User: A histidine on a helix of my target, a transaldolase family protein from Coprobacillaceae, sits at the heart of a nanobody's modelled binding site.

Target: FIIDTVDLEEIKDAVEHMPIVGVTSNPSIVKRTSPAKFFDHMREIRNIIGKERSLHVQVISKDCETIVKEAHRILEEIDNQVYIKVPVSYEGVKAIKILKSEGINVTATAVYDLMQAYIGTDQ

Starting nanobody: EVQLVESGGGVVQPGRSLRLSCAASGFLLRFLIVHWVRQAPGKGLEWIGNIYRVGLTDYNPSLKSLVTISRDDSTNTLYLQMNSLRAEDTAIYYCARKKFGLPELAYWGKGTLVTVSS

This is the structural model for those sequences.
């Protein structure tokens, strides 16, 4: 059971009362927060959920090179066990191949649902 | 234990080229982002650039045309190629990396001094 929230109190409650196995973030939060504040928040989530639960972080870059660079930065800012969520696109598939060849945890995401919500809503 | 050892510094004439080395031990360069940083006498730290796990690079825009970062995974050695050296390139040059889960560069070498003078 993976919850889709970055609210620390919700995550703490879920860890205590629910059989969660992981937490996932979404690109809207990444875009609205400075990089330093975002990574501080992700590290706090990691502290709450422990090593045994997965943390999923979606890249916001769109071309293969910048997706790979962003993924590497996410891992170094948080830890090597983070699951990198990459939207399925022409460039995203190329990035996924590179990241998987490095042994990085990668999740292909339903990019079209997120892209549609991202395009159709105010961030 | 993580160690970074820079070498290749020295006195060089303006306009010449120089390649610095950074020998890494205790970790493999190909699994991390590693940076080159320099400090001119009496000045703050200046970021030169970095190399990503698969060899992609980013550079300080002001230095991009003058430097190239590369890596030899078989010797676990990072390189900084500097061209068209100027007096203002006189500095101590460091390689550095982060410690996972911390925002700052935590592992540094002792540095190698480059002096550009006639």
């Amino acid at each position: 059971f993976i919850i889709d929230t970055v609210d620390l109190e919700e995550i703490k409650d879920a860890v205590e009362h629910m059989p969660i196995v992981g937490v996932t973030s979404n690109p809207s939060i990444v875009k609205r927060t400075s990089p330093a504040k975002f990574f501080d928040h992700m590290r706090e989530i990691r502290n709450i959920i422990g090593k045994e639960r997965s943390l999923h972080v979606q890249v916001i870059s769109k071309d293969c090179e910048t997706i790979v660079k962003e993924a590497h930065r996410i891992l170094e800012e948080i830890d090597n066990q983070v699951y990198i969520k990459v939207p399925v696109s022409y460039e995203g598939v190329k990035a996924i191949k590179i990241l998987k060849s490095e042994g990085i945890n990668v999740t292909a995401t339903a990019v079209y649902d997120l892209m549609q919500a991202y395009i159709g809503t105010d961030q | 234990e993580v160690q970074l050892v820079e070498s290749g510094g020295g006195v060089v004439q303006p306009g010449r080229s120089l390649r610095l080395s950074c020998a890494a031990s205790g970790f493999l360069l190909r699994f991390l982002i590693v940076h080159w940083v320099r400090q001119a006498p009496g000045k703050g730290l200046e970021w030169i650039g970095n190399i990503y796990r698969v060899g992609l690079t980013d550079y300080n825009p002001s230095l991009k045309s003058l430097v190239t970062i590369s890596r030899d995974d078989s010797t676990n050695t990072l390189y900084l190629q500097m061209n068209s050296l100027r007096a203002e390139d006189t500095a101590i040059y460091y390689c550095a990396r982060k410690k996972f889960g911390l925002p700052e560069l935590a592992y540094w070498g002792k540095g190698t001094l480059v002096t550009v003078s006639s």

How do they meet?

Advisor: Every structure here is computed, and every binding outcome is inferred from those models, not measured. Numbering runs sequentially along each chain, without an antibody scheme.

That histidine, target H72, is surrounded by binder I33 in CDR1 and Y52, R53 and V54 in CDR2. Binder D58 and K98 form salt bridges with target K69 and E77, respectively, while CDR3 lies against target E76.

User: What does P103→W do in the binder's CDR3?

Advisor: It is predicted to bind far worse. The proline only grazes target R43 and E77, and the tryptophan variant cannot be placed reliably. Added bulk or an altered loop shape may be responsible.

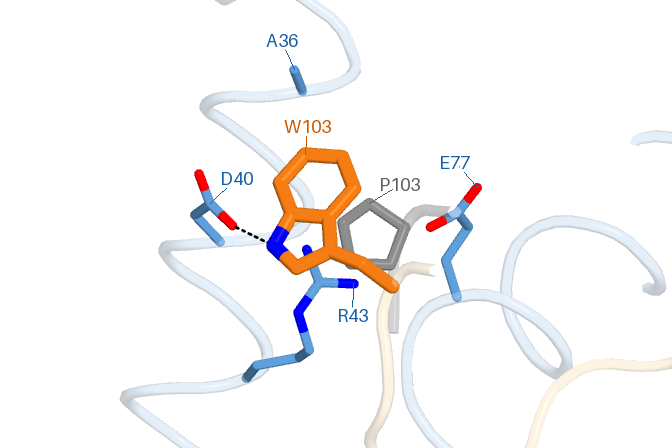
P103→W near target R43 and E77, with the old side chain gray, the new one orange and target residues blue. Each close-up shows one of several predicted models, with close polar atoms joined by dashes; a bond that most other predictions lack is treated as absent in the text.

User: And Y52→R in CDR2?

Advisor: Predicted binding is far worse. Tyrosine rests against target K69 and H72, whereas arginine leaves the pose uncertain. A flexible, positive side chain probably substitutes poorly for a ring beside lysine.

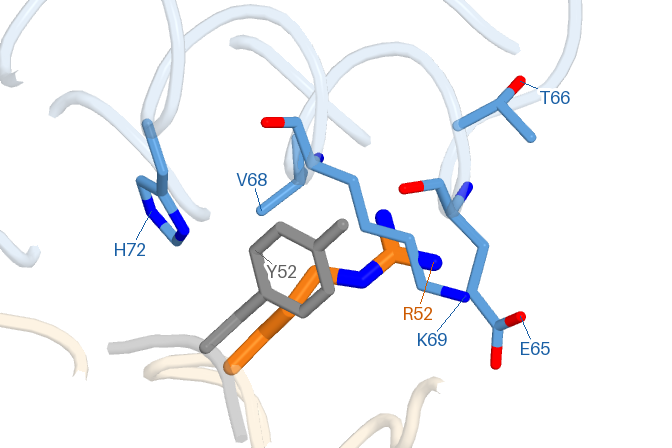
Y52→R laid onto the earlier design's pose, near target K69 and H72.

User: What about V54→A in that loop?

Advisor: This variant is also predicted to bind far worse, with no dependable pose. Valine contacts target H72, I98 and E102, and alanine is likely too small to fill that space.

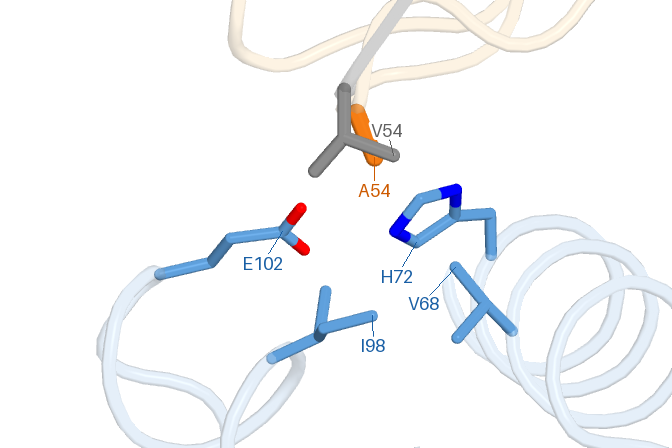
V54→A with target V68, H72, I98 and E102.

User: How does F100→Y in CDR3 fare?

Advisor: Far worse, by prediction. Phenylalanine lies against target L75, E76 and N80. Tyrosine adds only a hydroxyl, yet the placement becomes unreliable, perhaps because that polar group is hard to accommodate.

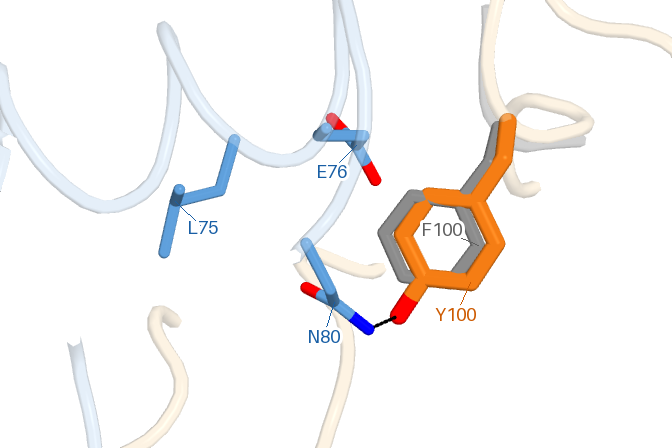
F100→Y with target L75, E76 and N80.

User: And L102→Q, also in CDR3?

Advisor: It is predicted to bind better and becomes the current lead. Leucine brushes target E77, while glutamine lightly touches R43 and E76 too. A neutral polar group plausibly suits these charged surroundings, even though binder V54 loses contact with target I98.

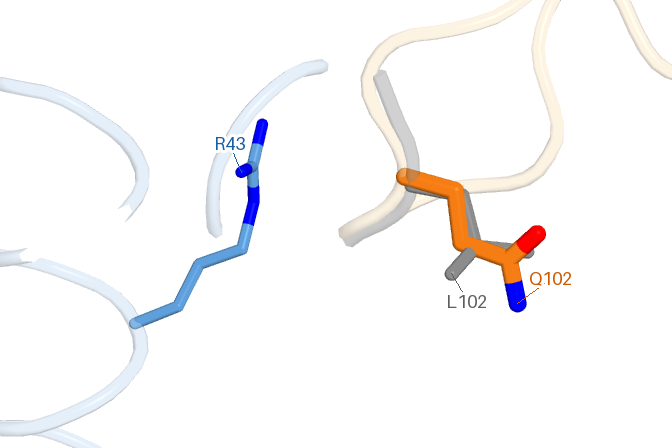
L102→Q beside target R43.

User: What happens with Y52→T and Q102→D together?

Advisor: The pair is predicted to bind far worse than the current lead, and its pose is unresolved. Threonine removes the ring against target K69 and H72, while aspartate brings negative charge to a position near target E76 and E77. Either could be responsible.

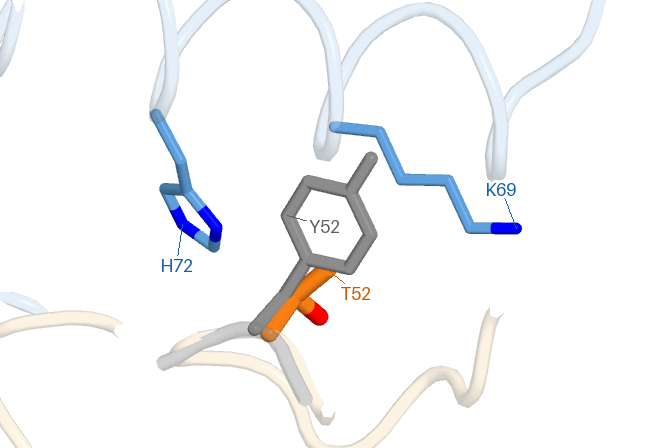
Y52→T laid onto the earlier design's pose, with target K69 and H72.

User: And I33→T in CDR1 with P103→I in CDR3?

Advisor: Binding is expected to be far worse. In the current lead, I33 nestles against target H72, R73 and E76, with a backbone hydrogen bond to E76, and P103 rests on target R43. The variant has no trustworthy pose. Lost hydrophobic packing or a reshaped loop could explain this, but the edits cannot be separated.

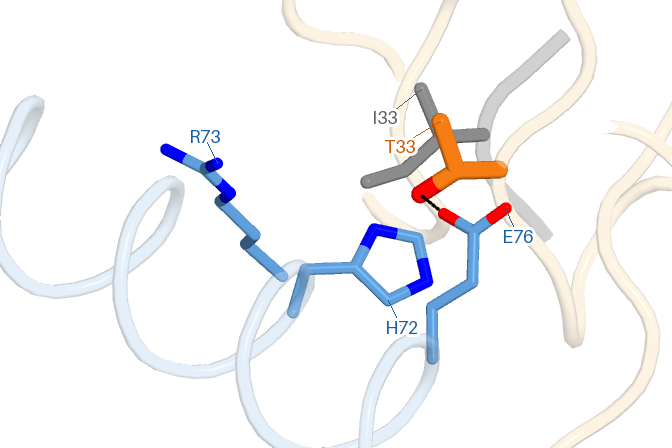
I33→T with target H72, R73 and E76.

User: What about F31→K in CDR1 with L56→Y in CDR2?

Advisor: This variant is predicted to bind better, so both edits join the current lead. Position 31 has no consistent target contact before or after. Tyrosine covers target E65, V68 and K69 as leucine does, and binder V54 regains target I98. The ring may fit the helix surface better, though neither edit can take the credit alone.

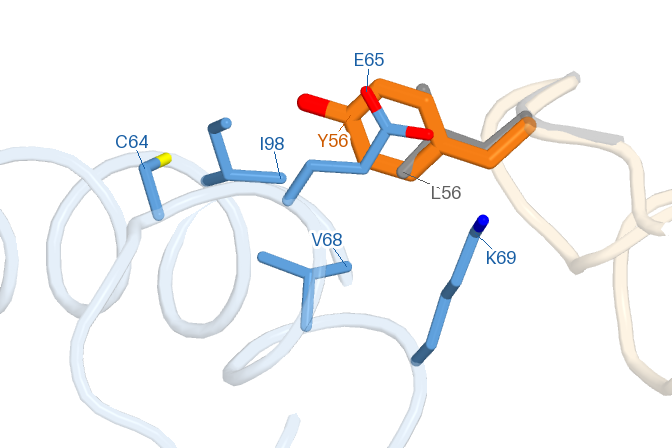
L56→Y with target C64, E65, V68, K69 and I98.

User: How does V54→M compare?

Advisor: It is predicted to bind worse. Methionine keeps target I98 and reaches V68, but gives up H72 and E102. Together with the alanine variant, this suggests that valine's compact, branched shape matters.

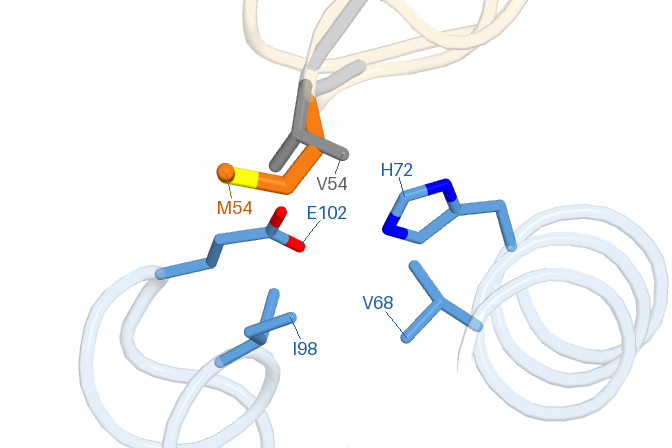
V54→M with target V68, H72, I98 and E102.

User: And Y56→W?

Advisor: The prediction is far worse binding. Tryptophan retains target E65, V68 and K69 and adds I98, but binder V54 loses target I98, and binder D58 stops packing against target K69. The larger ring seems to crowd its neighbours.

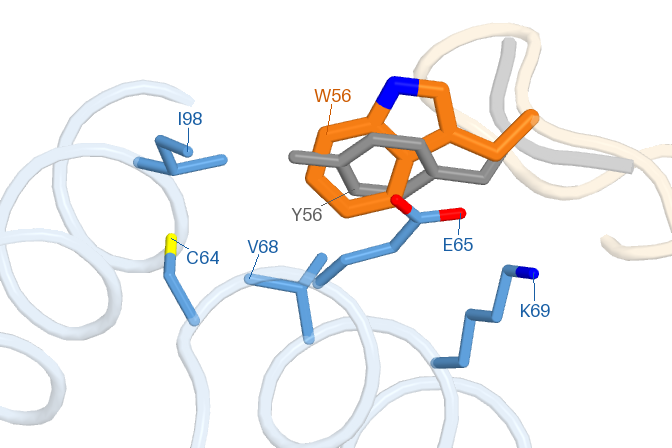
Y56→W with target E65, V68, K69 and I98.

User: What does L32→R do in CDR1?

Advisor: It is predicted to bind better and is carried into the current lead. Leucine only skims target E76, whereas arginine forms a salt bridge with it, so complementary charge is the likely benefit. Binder F100 also gains contact with target D79.

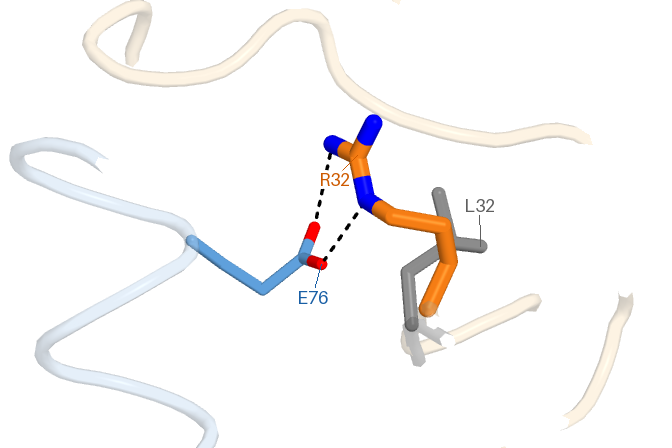
L32→R beside target E76.

User: And R53→W in CDR2?

Advisor: Predicted binding gets worse. Tryptophan keeps target H72 and L75 and adds E102 and I104, while binder K31 gains a hydrogen bond to the target's E102 backbone. However, arginine's hydrogen bond to target N80 disappears, and binder V54 loses target H72 and E102. Those losses apparently outweigh the gains.

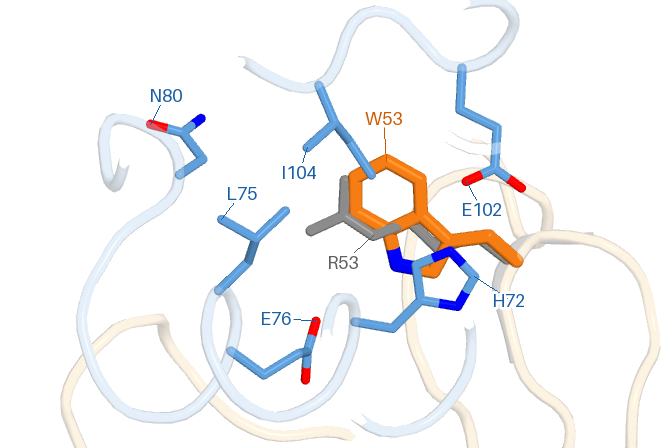
R53→W with target H72, L75, N80, E102 and I104.

User: What about F100→S?

Advisor: This variant is predicted to bind worse. Phenylalanine spans target L75, E76, D79 and N80, while serine makes only glancing contact with E76, I78 and D79. Binder R53 gains a salt bridge to target E76, but binder G101 loses its backbone hydrogen bonds to target R43 and I78. The ring may help seat CDR3.

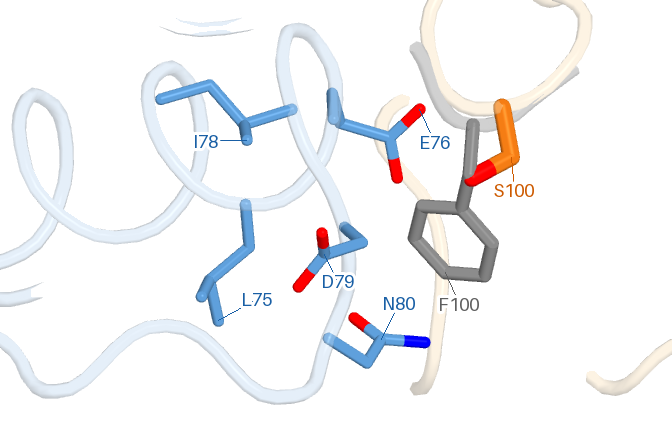
F100→S with target L75, E76, I78, D79 and N80.

User: How do R32→K and I33→L fare together?

Advisor: They are predicted to bind far worse, without a reliable pose. Charge and hydrophobicity are preserved, so geometry may matter, either in arginine's salt bridge to target E76 or in isoleucine's fit against target H72, R73 and E76. The contacts cannot say which.

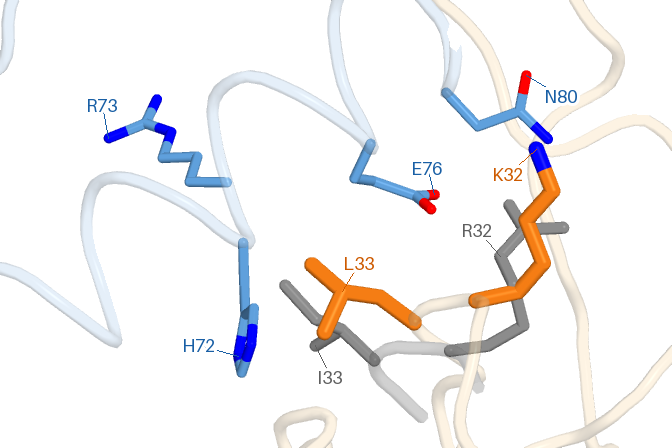
R32→K and I33→L with target H72, R73, E76 and N80.

User: And Y52→L?

Advisor: Leucine is predicted to bind far worse. Tyrosine's packing against target K69 and H72 gives way to an uncertain placement. Since arginine also fares poorly here, the flat aromatic side chain probably supplies something that neither length nor hydrophobicity replaces.

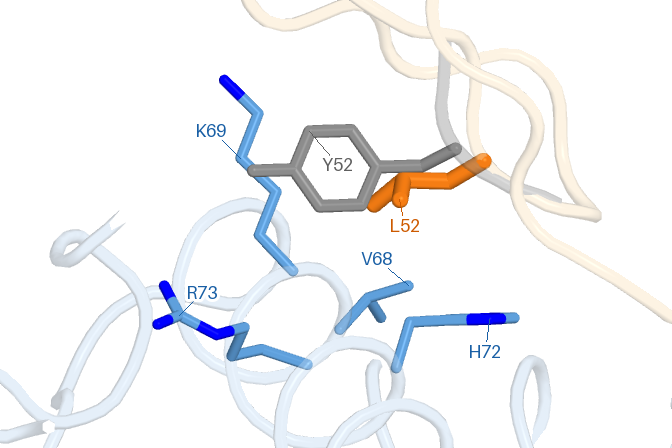
Y52→L with target V68, K69, H72 and R73.

User: Which design ranks highest overall?

Advisor: The one carrying F31→K, L32→R, L56→Y and L102→Q. It is predicted to bind far better than the start, with a confidently modelled interface.

Its sequence: EVQLVESGGGVVQPGRSLRLSCAASGFLLRKRIVHWVRQAPGKGLEWIGNIYRVGYTDYNPSLKSLVTISRDDSTNTLYLQMNSLRAEDTAIYYCARKKFGQPELAYWGKGTLVTVSS

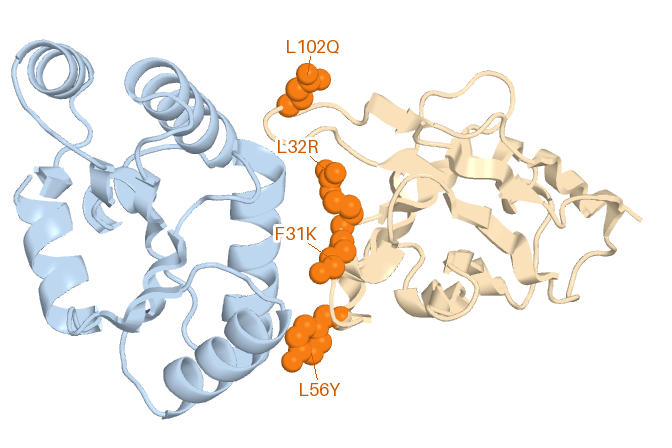
The whole final complex, with the target pale blue, the binder pale orange and side chains that differ from the start as orange spheres.

User: What does this target want from a binder?

Advisor: The predictions favor closely fitted packing along the helix around target H72. On the binder, that means branched I33 and V54, tyrosine at 52 and phenylalanine at 100. Tyrosine also appears to suit 56, though its gain comes paired with K31.

Around this core, they favor complementary charges, with binder R32, D58 and K98 facing target E76, K69 and E77, respectively. Binder R53 hydrogen-bonds to target N80, and the backbones of binder T57 and G101 add further hydrogen bonds. CDR3 does best with neutral, polar glutamine at 102 and proline retained at 103.

They disfavor removing the rings at binder positions 52 and 100, adding a hydroxyl at 100, shrinking or lengthening 54, and placing tryptophan at 53, 56 or 103. A larger side chain can reach more of the target and still lower predicted binding, apparently by costing its neighbours their contacts.